# Antibody Fv variants against a DUF2158 domain-containing protein

The target is a DUF2158 domain-containing protein from Gammaproteobacteria.

Target sequence: MIEERKAKFQVGDIVKLNAGGPDMAIKQLYAGNVPTSFKGQYRCQWFAGKKLDFGDFPEESLIPASKQEASSES

Starting Fv, with heavy (HC) and light (LC) chains each numbered sequentially: VH: QVQLVQSGAEVKKPGASVKVSCKAFGYTFTNYFIHWVRQAPGQGLEWVGWIYPGKDVTNYAQKFQGRVTMTRDTSISTAYMELSRLRSDDTAVYYCARSTWIQMYLDIWGQGTMVTVSS VL: DIQMTQSPSSVSASVGDRVTIACRASESIYNLLNWYQQRPGKAPQLLIYAASTLQSGVPSRFSGSGSGTDFTLTINSLQPEDFATYYCQQDFTETLTFGGGTKLEIK

The predicted pose of the binder on its target:
Amino acid sequence: MIEERKAKFQVGDIVKLNAGGPDMAIKQLYAGNVPTSFKGQYRCQWFAGKKLDFGDFPEESLIPASKQEASSES
Amino acid sequence: QVQLVQSGAEVKKPGASVKVSCKAFGYTFTNYFIHWVRQAPGQGLEWVGWIYPGKDVTNYAQKFQGRVTMTRDTSISTAYMELSRLRSDDTAVYYCARSTWIQMYLDIWGQGTMVTVSS
Amino acid sequence: DIQMTQSPSSVSASVGDRVTIACRASESIYNLLNWYQQRPGKAPQLLIYAASTLQSGVPSRFSGSGSGTDFTLTINSLQPEDFATYYCQQDFTETLTFGGGTKLEIK
Repeated sequence: MIEERKAKFQVGDIVKLNAGGPDMAIKQLYAGNVPTSFKGQYRCQWFAGKKLDFGDFPEESLIPASKQEASSES
Repeated sequence: QVQLVQSGAEVKKPGASVKVSCKAFGYTFTNYFIHWVRQAPGQGLEWVGWIYPGKDVTNYAQKFQGRVTMTRDTSISTAYMELSRLRSDDTAVYYCARSTWIQMYLDIWGQGTMVTVSS
Repeated sequence: DIQMTQSPSSVSASVGDRVTIACRASESIYNLLNWYQQRPGKAPQLLIYAASTLQSGVPSRFSGSGSGTDFTLTINSLQPEDFATYYCQQDFTETLTFGGGTKLEIK
């Protein structure tokens, strides 16, 4: 009936905001109404100087960034 | 073979400091977090903090802010935890353990270092 | 900080039994819940991450389930080496927290 929303990114992918900002890693894909669905939001993490920051962003605000060493094993 | 090897047991008096080492083998030390987790005799696990050796970034549990310092020497793939102003309730086994900086499940643990604080 | 509550604090069981251990988070942590086994005198070992994914080398009699705030570790057909203390731990935030532990004792 309704197609499941397919995530553009996966945990460990390096992205950035299309409006500008730091490179970020995908930490979590947020599920929609069912546990296996994707609701179009991610939790991202990045280092802001000496602090590990995180935020939640809609998929539409994210674009791919350069490959980064920090996510090579996850 | 991936492993973490810790320094030997320590006996300290109240008010002193202790520095425990954790040497990494078999993986790229700068790509993973090193966490420190302690366990008092007969008690559960308590997270102390983590260091990311690649960026020299640390994060400490609120309880240990001001008393703990985590450092590393990347040339010898070794992380350190120093705890100051020791008191008897700091008596515990101190473990180091690793995770990625993104998914923080602790897949490799050191053998533990017993730190005893007694007068 | 996110508080993790385990229950029961201890359980007695026999070889061959099925045992279930619960872990509750003070707020939703989605599926970012990990389980550890600690045998007496040993360092903890990772059993399960992301609520239900078995770590490499972990026997299939272990399984994890749950999401949100309520999580369960199940051991089917208990073996002698499974008598240990089990801890849950969340990694939803940058500050890790562990549950208080569940000691599984032989009856």

All structures and binding outcomes here are computed predictions, not measurements.

## 1. HC D56Y

For this binder, HC D56Y is predicted to be binding-neutral. The CDR-H2 aspartate makes a backbone hydrogen bond with target K50, while tyrosine has no lasting target contact. That bond appears dispensable, and the starting design remains the baseline.

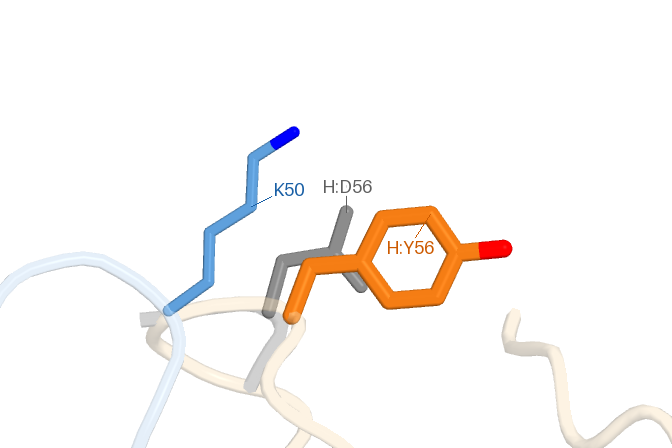
HC D56Y beside target K50, with the old side chain gray, the new one orange and the target blue. Throughout, dashed lines are the polar contacts of just the one model drawn; the discussion ignores those that don't recur across predictions.

## 2. HC Y32N, Y52A and T100Q

Introduced together, HC Y32N, Y52A and T100Q are a neutral change for modelled binding. HC position 32 in CDR-H1 loses its packing against target E73, and neither residue at HC 100 in CDR-H3 steadily engages the target. Alanine at HC 52 still meets target F47, so a ring may be unnecessary there. The baseline stays.

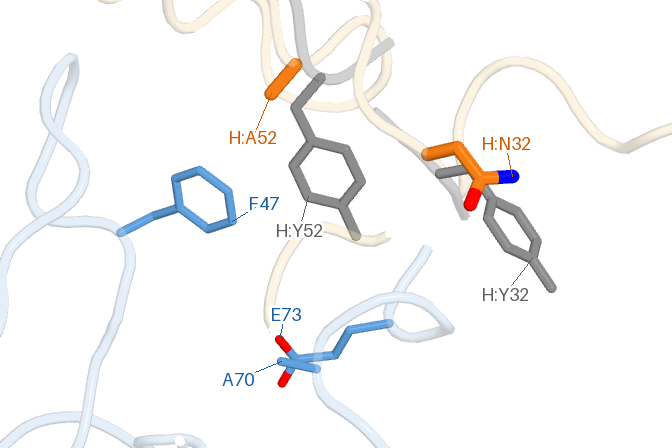
HC Y32N and Y52A with target F47, A70 and E73.

## 3. HC T58V

The sequence containing HC T58V is expected to bind with unchanged tightness. The mutation swaps a hydroxyl for a methyl in CDR-H2, but neither residue holds a target contact, which probably explains the indifference. It is not kept.

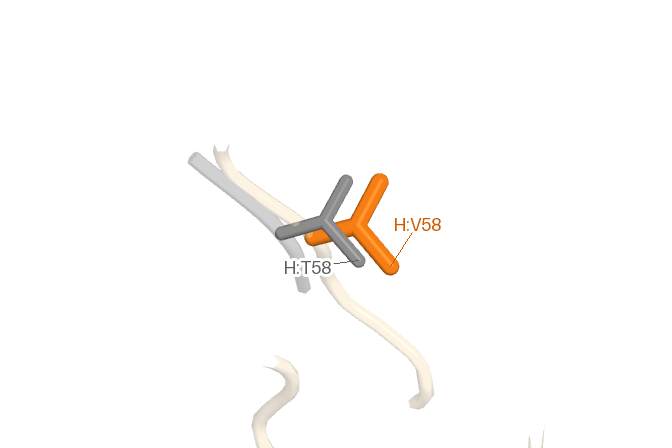
HC T58V, with no target residue near enough to draw.

## 4. HC N31H

HC N31H has no predicted effect on binding. Neither asparagine nor histidine at this CDR-H1 position settles against the target. HC W101 loses its packing with target A70 at no evident cost, and the baseline is unchanged.

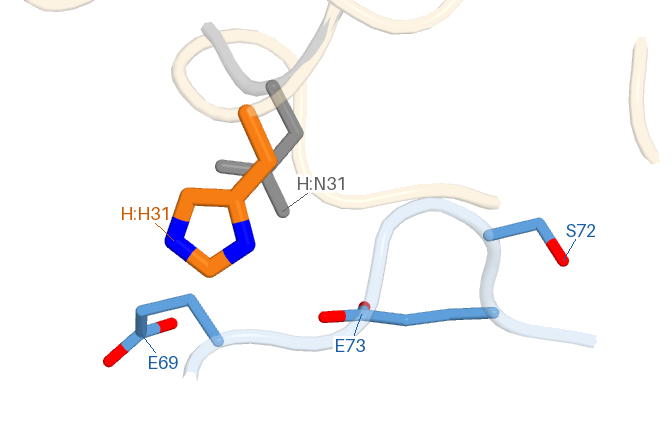
HC N31H with target E69, S72 and E73.

## 5. LC E94M

With LC E94M on the binder, computed affinity matches the baseline. The CDR-L3 glutamate only grazes target L52 and F54. Methionine, a more natural partner for these hydrophobic residues, lies against both and against target Q45, while HC V57 picks up target K51. The added packing brings no predicted gain, and the mutation is dropped.

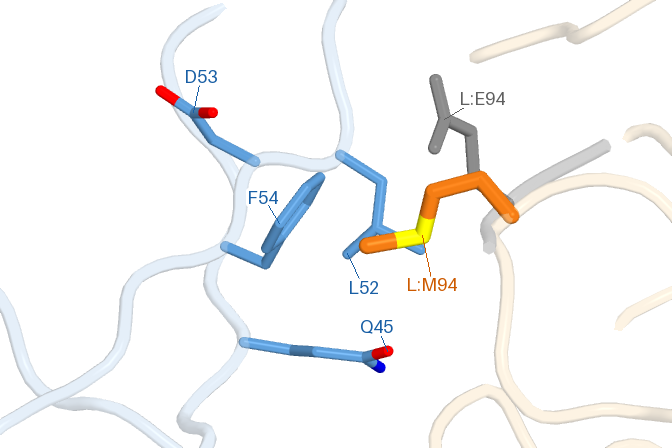
LC E94M with target Q45, L52, D53 and F54.

## 6. HC Y52N with LC Y30V and F92W

This variant combines HC Y52N with LC Y30V and F92W, and is predicted to be a looser binder than the baseline. Beforehand, HC Y52 rests on target F47, LC Y30 on target Y30, and LC F92 on target R43, with which it also makes a backbone hydrogen bond.

The variant cannot be placed reliably on the target, so its contacts are unknown. Changing these aromatics together may disturb the fit, but no single mutation can be blamed. None is kept.

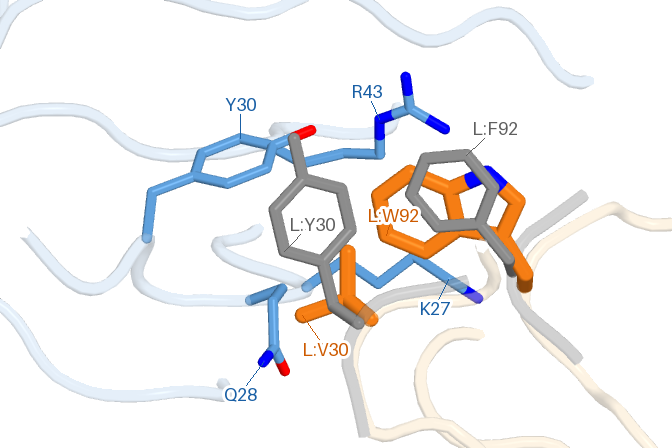
LC F92W and Y30V with target K27, Q28, Y30 and R43.

## 7. HC V57A

For this binder, HC V57A is predicted to help binding, and it enters the baseline. Valine in CDR-H2 touches target F47 and K50, whereas alanine keeps only K50. HC W50 now reaches target F47, and LC E94 settles against target F54. The backbone hydrogen bonds from HC D56 to target K50 and from LC F92 to target R43 disappear.

In this background, the smaller side chain may let the tryptophan approach F47 and form a favorable aromatic contact.

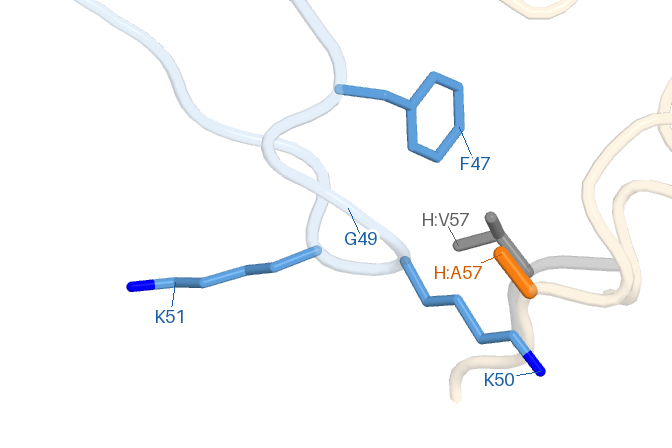
HC V57A with target F47, G49, K50 and K51.

## 8. HC Y27H, A57E and I102L

Introduced together, HC Y27H, A57E and I102L are a large setback for predicted binding. In the baseline, HC Y27 has no stable target contact, HC A57 touches target K50, and HC I102 lies against target A25 and K27, with a backbone hydrogen bond to the latter.

No dependable bound structure emerges to explain the loss. Glutamate may be too long or too charged for position 57, or leucine's different branching may suit position 102 poorly. The baseline stands.

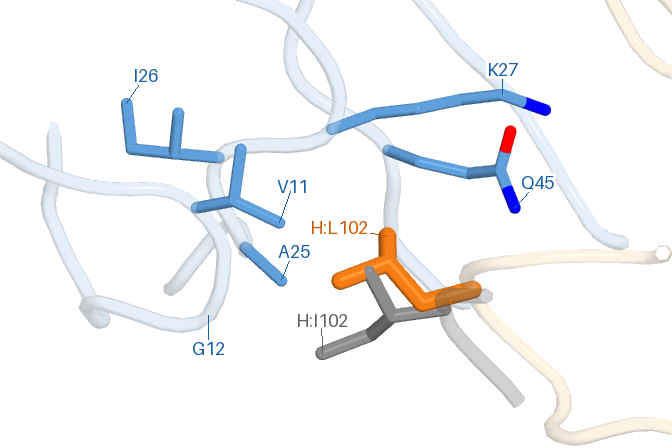
HC I102L with target V11, A25, I26, K27 and Q45.

## 9. HC K55G and Q103L with LC Y30V

The sequence containing HC K55G, HC Q103L and LC Y30V is expected to bind more loosely. Glycine gives up the lysine's packing against target F47. HC L103 still meets target V11, and LC V30 retains target Q28 and Y30.

Elsewhere, HC W50 leaves target F47, HC D56 loses a salt bridge to target K50, and the HC I102 backbone hydrogen bond moves from target K27 to Q45. New packing of HC F33 on target L52 and HC A57 on target F47 does not compensate. A more flexible CDR-H2 is one possible cause, though LC Y30V is also shared with variant 6. The mutations are discarded.

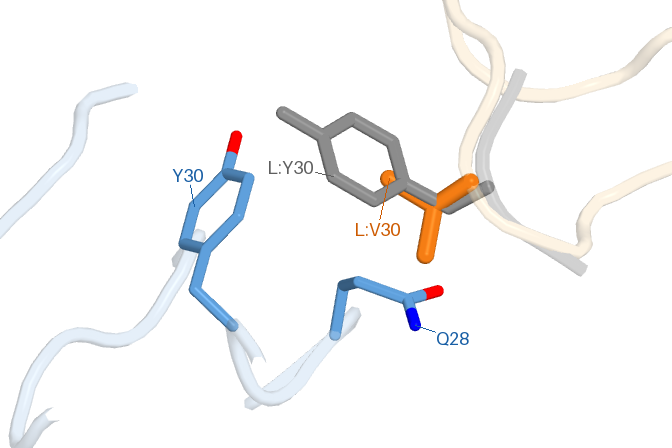
LC Y30V with target Q28 and Y30.

## 10. HC F33M with LC F92H

Pairing HC F33M with LC F92H is computed to be favorable, and both join the baseline. LC position 92 trades packing against target R43 for a hydrogen bond to target Q28. HC F33 rests on target F47, whereas methionine only brushes F47 and L52. HC A57 gains contact with target F47, and LC E94 eases away from target F54.

Histidine's polar ring suits a glutamine amide and may account for the gain, but neither mutation is tested alone.

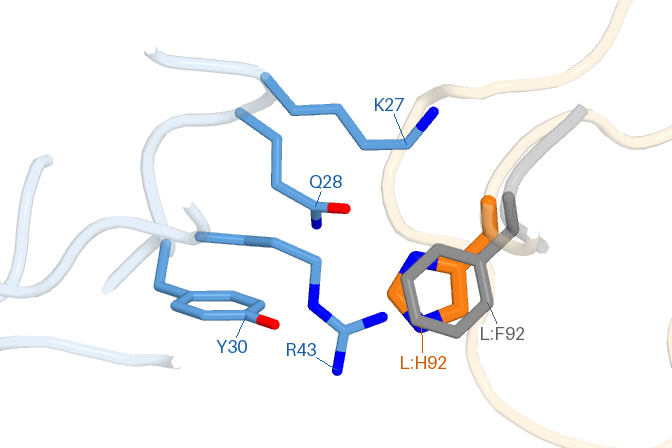
LC F92H with target K27, Q28, Y30 and R43.

## 11. HC A57V and I102V with LC N31G

With HC A57V, HC I102V and LC N31G, predicted affinity is level with the baseline. HC V57 adds target K51, while HC W50 loses target F47, again suggesting that valine crowds out the tryptophan. HC V102 keeps its packing and backbone hydrogen bond with target K27 but loses A25. LC position 31 has no steady contact either way.

The advantage of alanine at HC 57 may therefore depend on context, or its loss may be offset here. Nothing is carried forward.

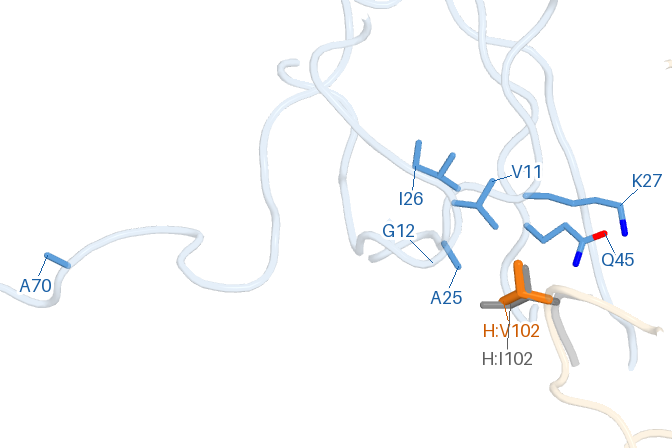
HC I102V with target V11, A25, K27, Q45 and A70.

## 12. HC I102V

Here HC I102V is evaluated alone, and the modelled binder is as tight as the baseline. Valine preserves packing against target A25 and K27 and the backbone hydrogen bond to K27. Both residues are beta-branched, and isoleucine's extra carbon seems unnecessary. The baseline keeps isoleucine.

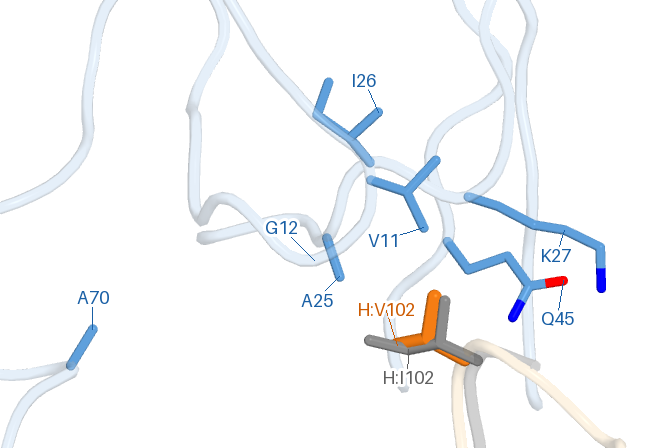
HC I102V among target V11, G12, A25, I26 and K27.

## 13. HC I102V with LC I29V and E94H

For this binder, HC I102V with LC I29V and E94H is predicted to help binding, and the variant becomes the baseline. Where glutamate only skims target L52 and F54, LC H94 packs against both and hydrogen-bonds to target Q45. HC V102 stays against target A25 and K27 but loses its backbone hydrogen bond. LC position 29 has no steady contact before or after, and HC W101 gains a hydrogen bond to the backbone of target A70.

Since HC I102V is neutral alone, as is LC E94M in an earlier background, histidine's mix of packing and polar bonding is a plausible cause. A contribution from LC I29V or from the combination remains possible.

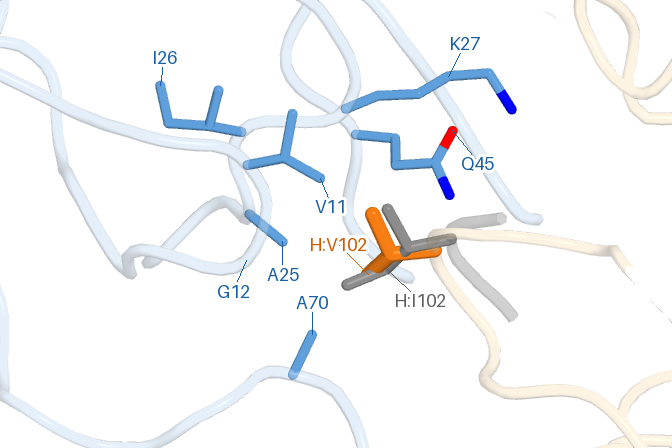
HC I102V with target A25, I26, K27, Q45 and A70.

## 14. HC N31H and W101Y

Introduced together, HC N31H and W101Y are a setback for predicted binding. The CDR-H3 tryptophan spans target A25, Q45, W46, F47, L52 and A70. Tyrosine packs only against target A25, F47 and S71, keeping the backbone hydrogen bond to Q45 but losing the bond to A70. HC W50 also leaves target F47.

HC position 31 goes from grazing target S72 to resting on S71, and hydrogen bonds form from HC Y32 to target E73 and from HC V102 to target K27. Because HC N31H is neutral in variant 4, the smaller ring at 101 is the likelier cause. Neither is kept.

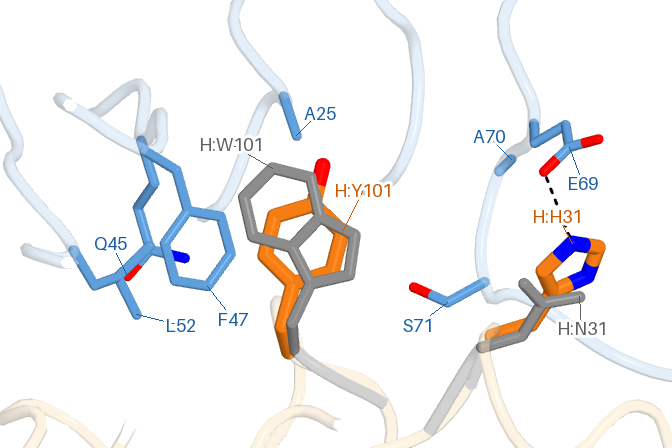
HC W101Y and N31H with target A25, Q45, F47, L52, A70 and S71.

## 15. HC M33Y

The sequence containing HC M33Y is predicted to bind far more loosely. Methionine lightly touches target F47 and L52, while tyrosine sits against F47. HC W50 loses that same residue, and HC W101 loses its packing and hydrogen bond with target A70, although HC V102 regains its backbone bond to target K27. The rigid ring, longer than the original phenylalanine by a hydroxyl, may unsettle both tryptophans. Methionine stays.

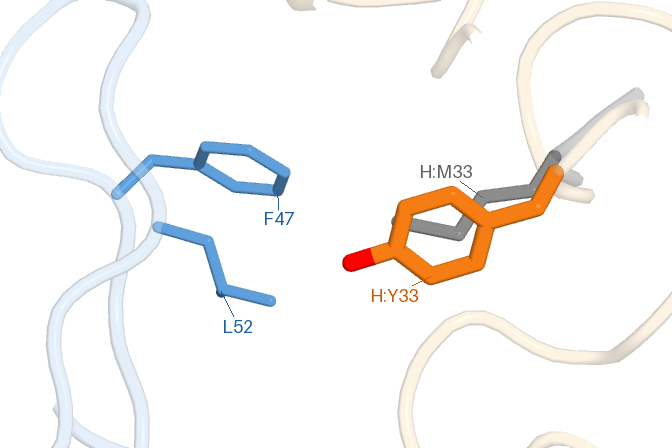
HC M33Y with target F47 and L52.

## Final design

The best design is variant 13, predicted to bind far better than the start. It carries HC F33M, V57A and I102V, and LC I29V, F92H and E94H.

Final sequence: VH: QVQLVQSGAEVKKPGASVKVSCKAFGYTFTNYMIHWVRQAPGQGLEWVGWIYPGKDATNYAQKFQGRVTMTRDTSISTAYMELSRLRSDDTAVYYCARSTWVQMYLDIWGQGTMVTVSS VL: DIQMTQSPSSVSASVGDRVTIACRASESVYNLLNWYQQRPGKAPQLLIYAASTLQSGVPSRFSGSGSGTDFTLTINSLQPEDFATYYCQQDHTHTLTFGGGTKLEIK

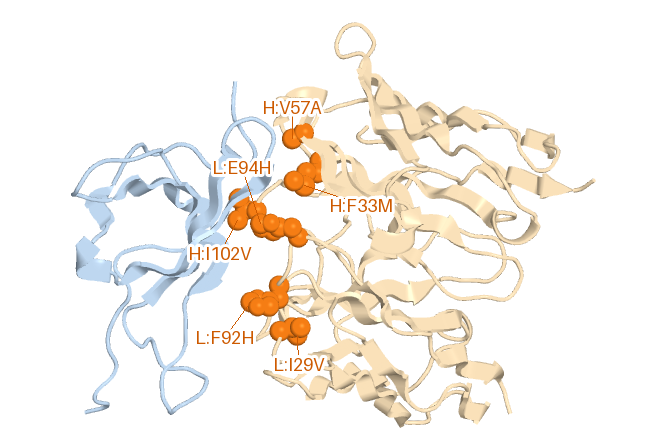
The final complex, with the target pale blue, the binder pale orange and side chains that differ from the start as orange spheres.

## What this target wants from a binder

The predictions favor a large aromatic at HC 101, where tryptophan covers the target strands around A25, Q45, W46, F47 and L52. HC W50, Y52, K55 and a small residue at HC 57 gather around target F47, while HC D56 pairs with target K50. Beta-branched isoleucine or valine suits HC 102 against target A25 and K27.

On the light chain, the favored designs have polar rings: LC H92 bonds to target Q28, and LC H94 bonds to target Q45 while covering L52 and F54. Both arrive alongside other mutations, so their individual worth is inferred. Hydrophobic packing alone at LC 94 gives no predicted benefit.

The clearest thing to avoid is tyrosine at HC 33, followed by a smaller ring at HC 101. LC Y30V, HC K55G, HC A57E and HC I102L also warrant caution, although each appears only in combinations predicted to weaken binding.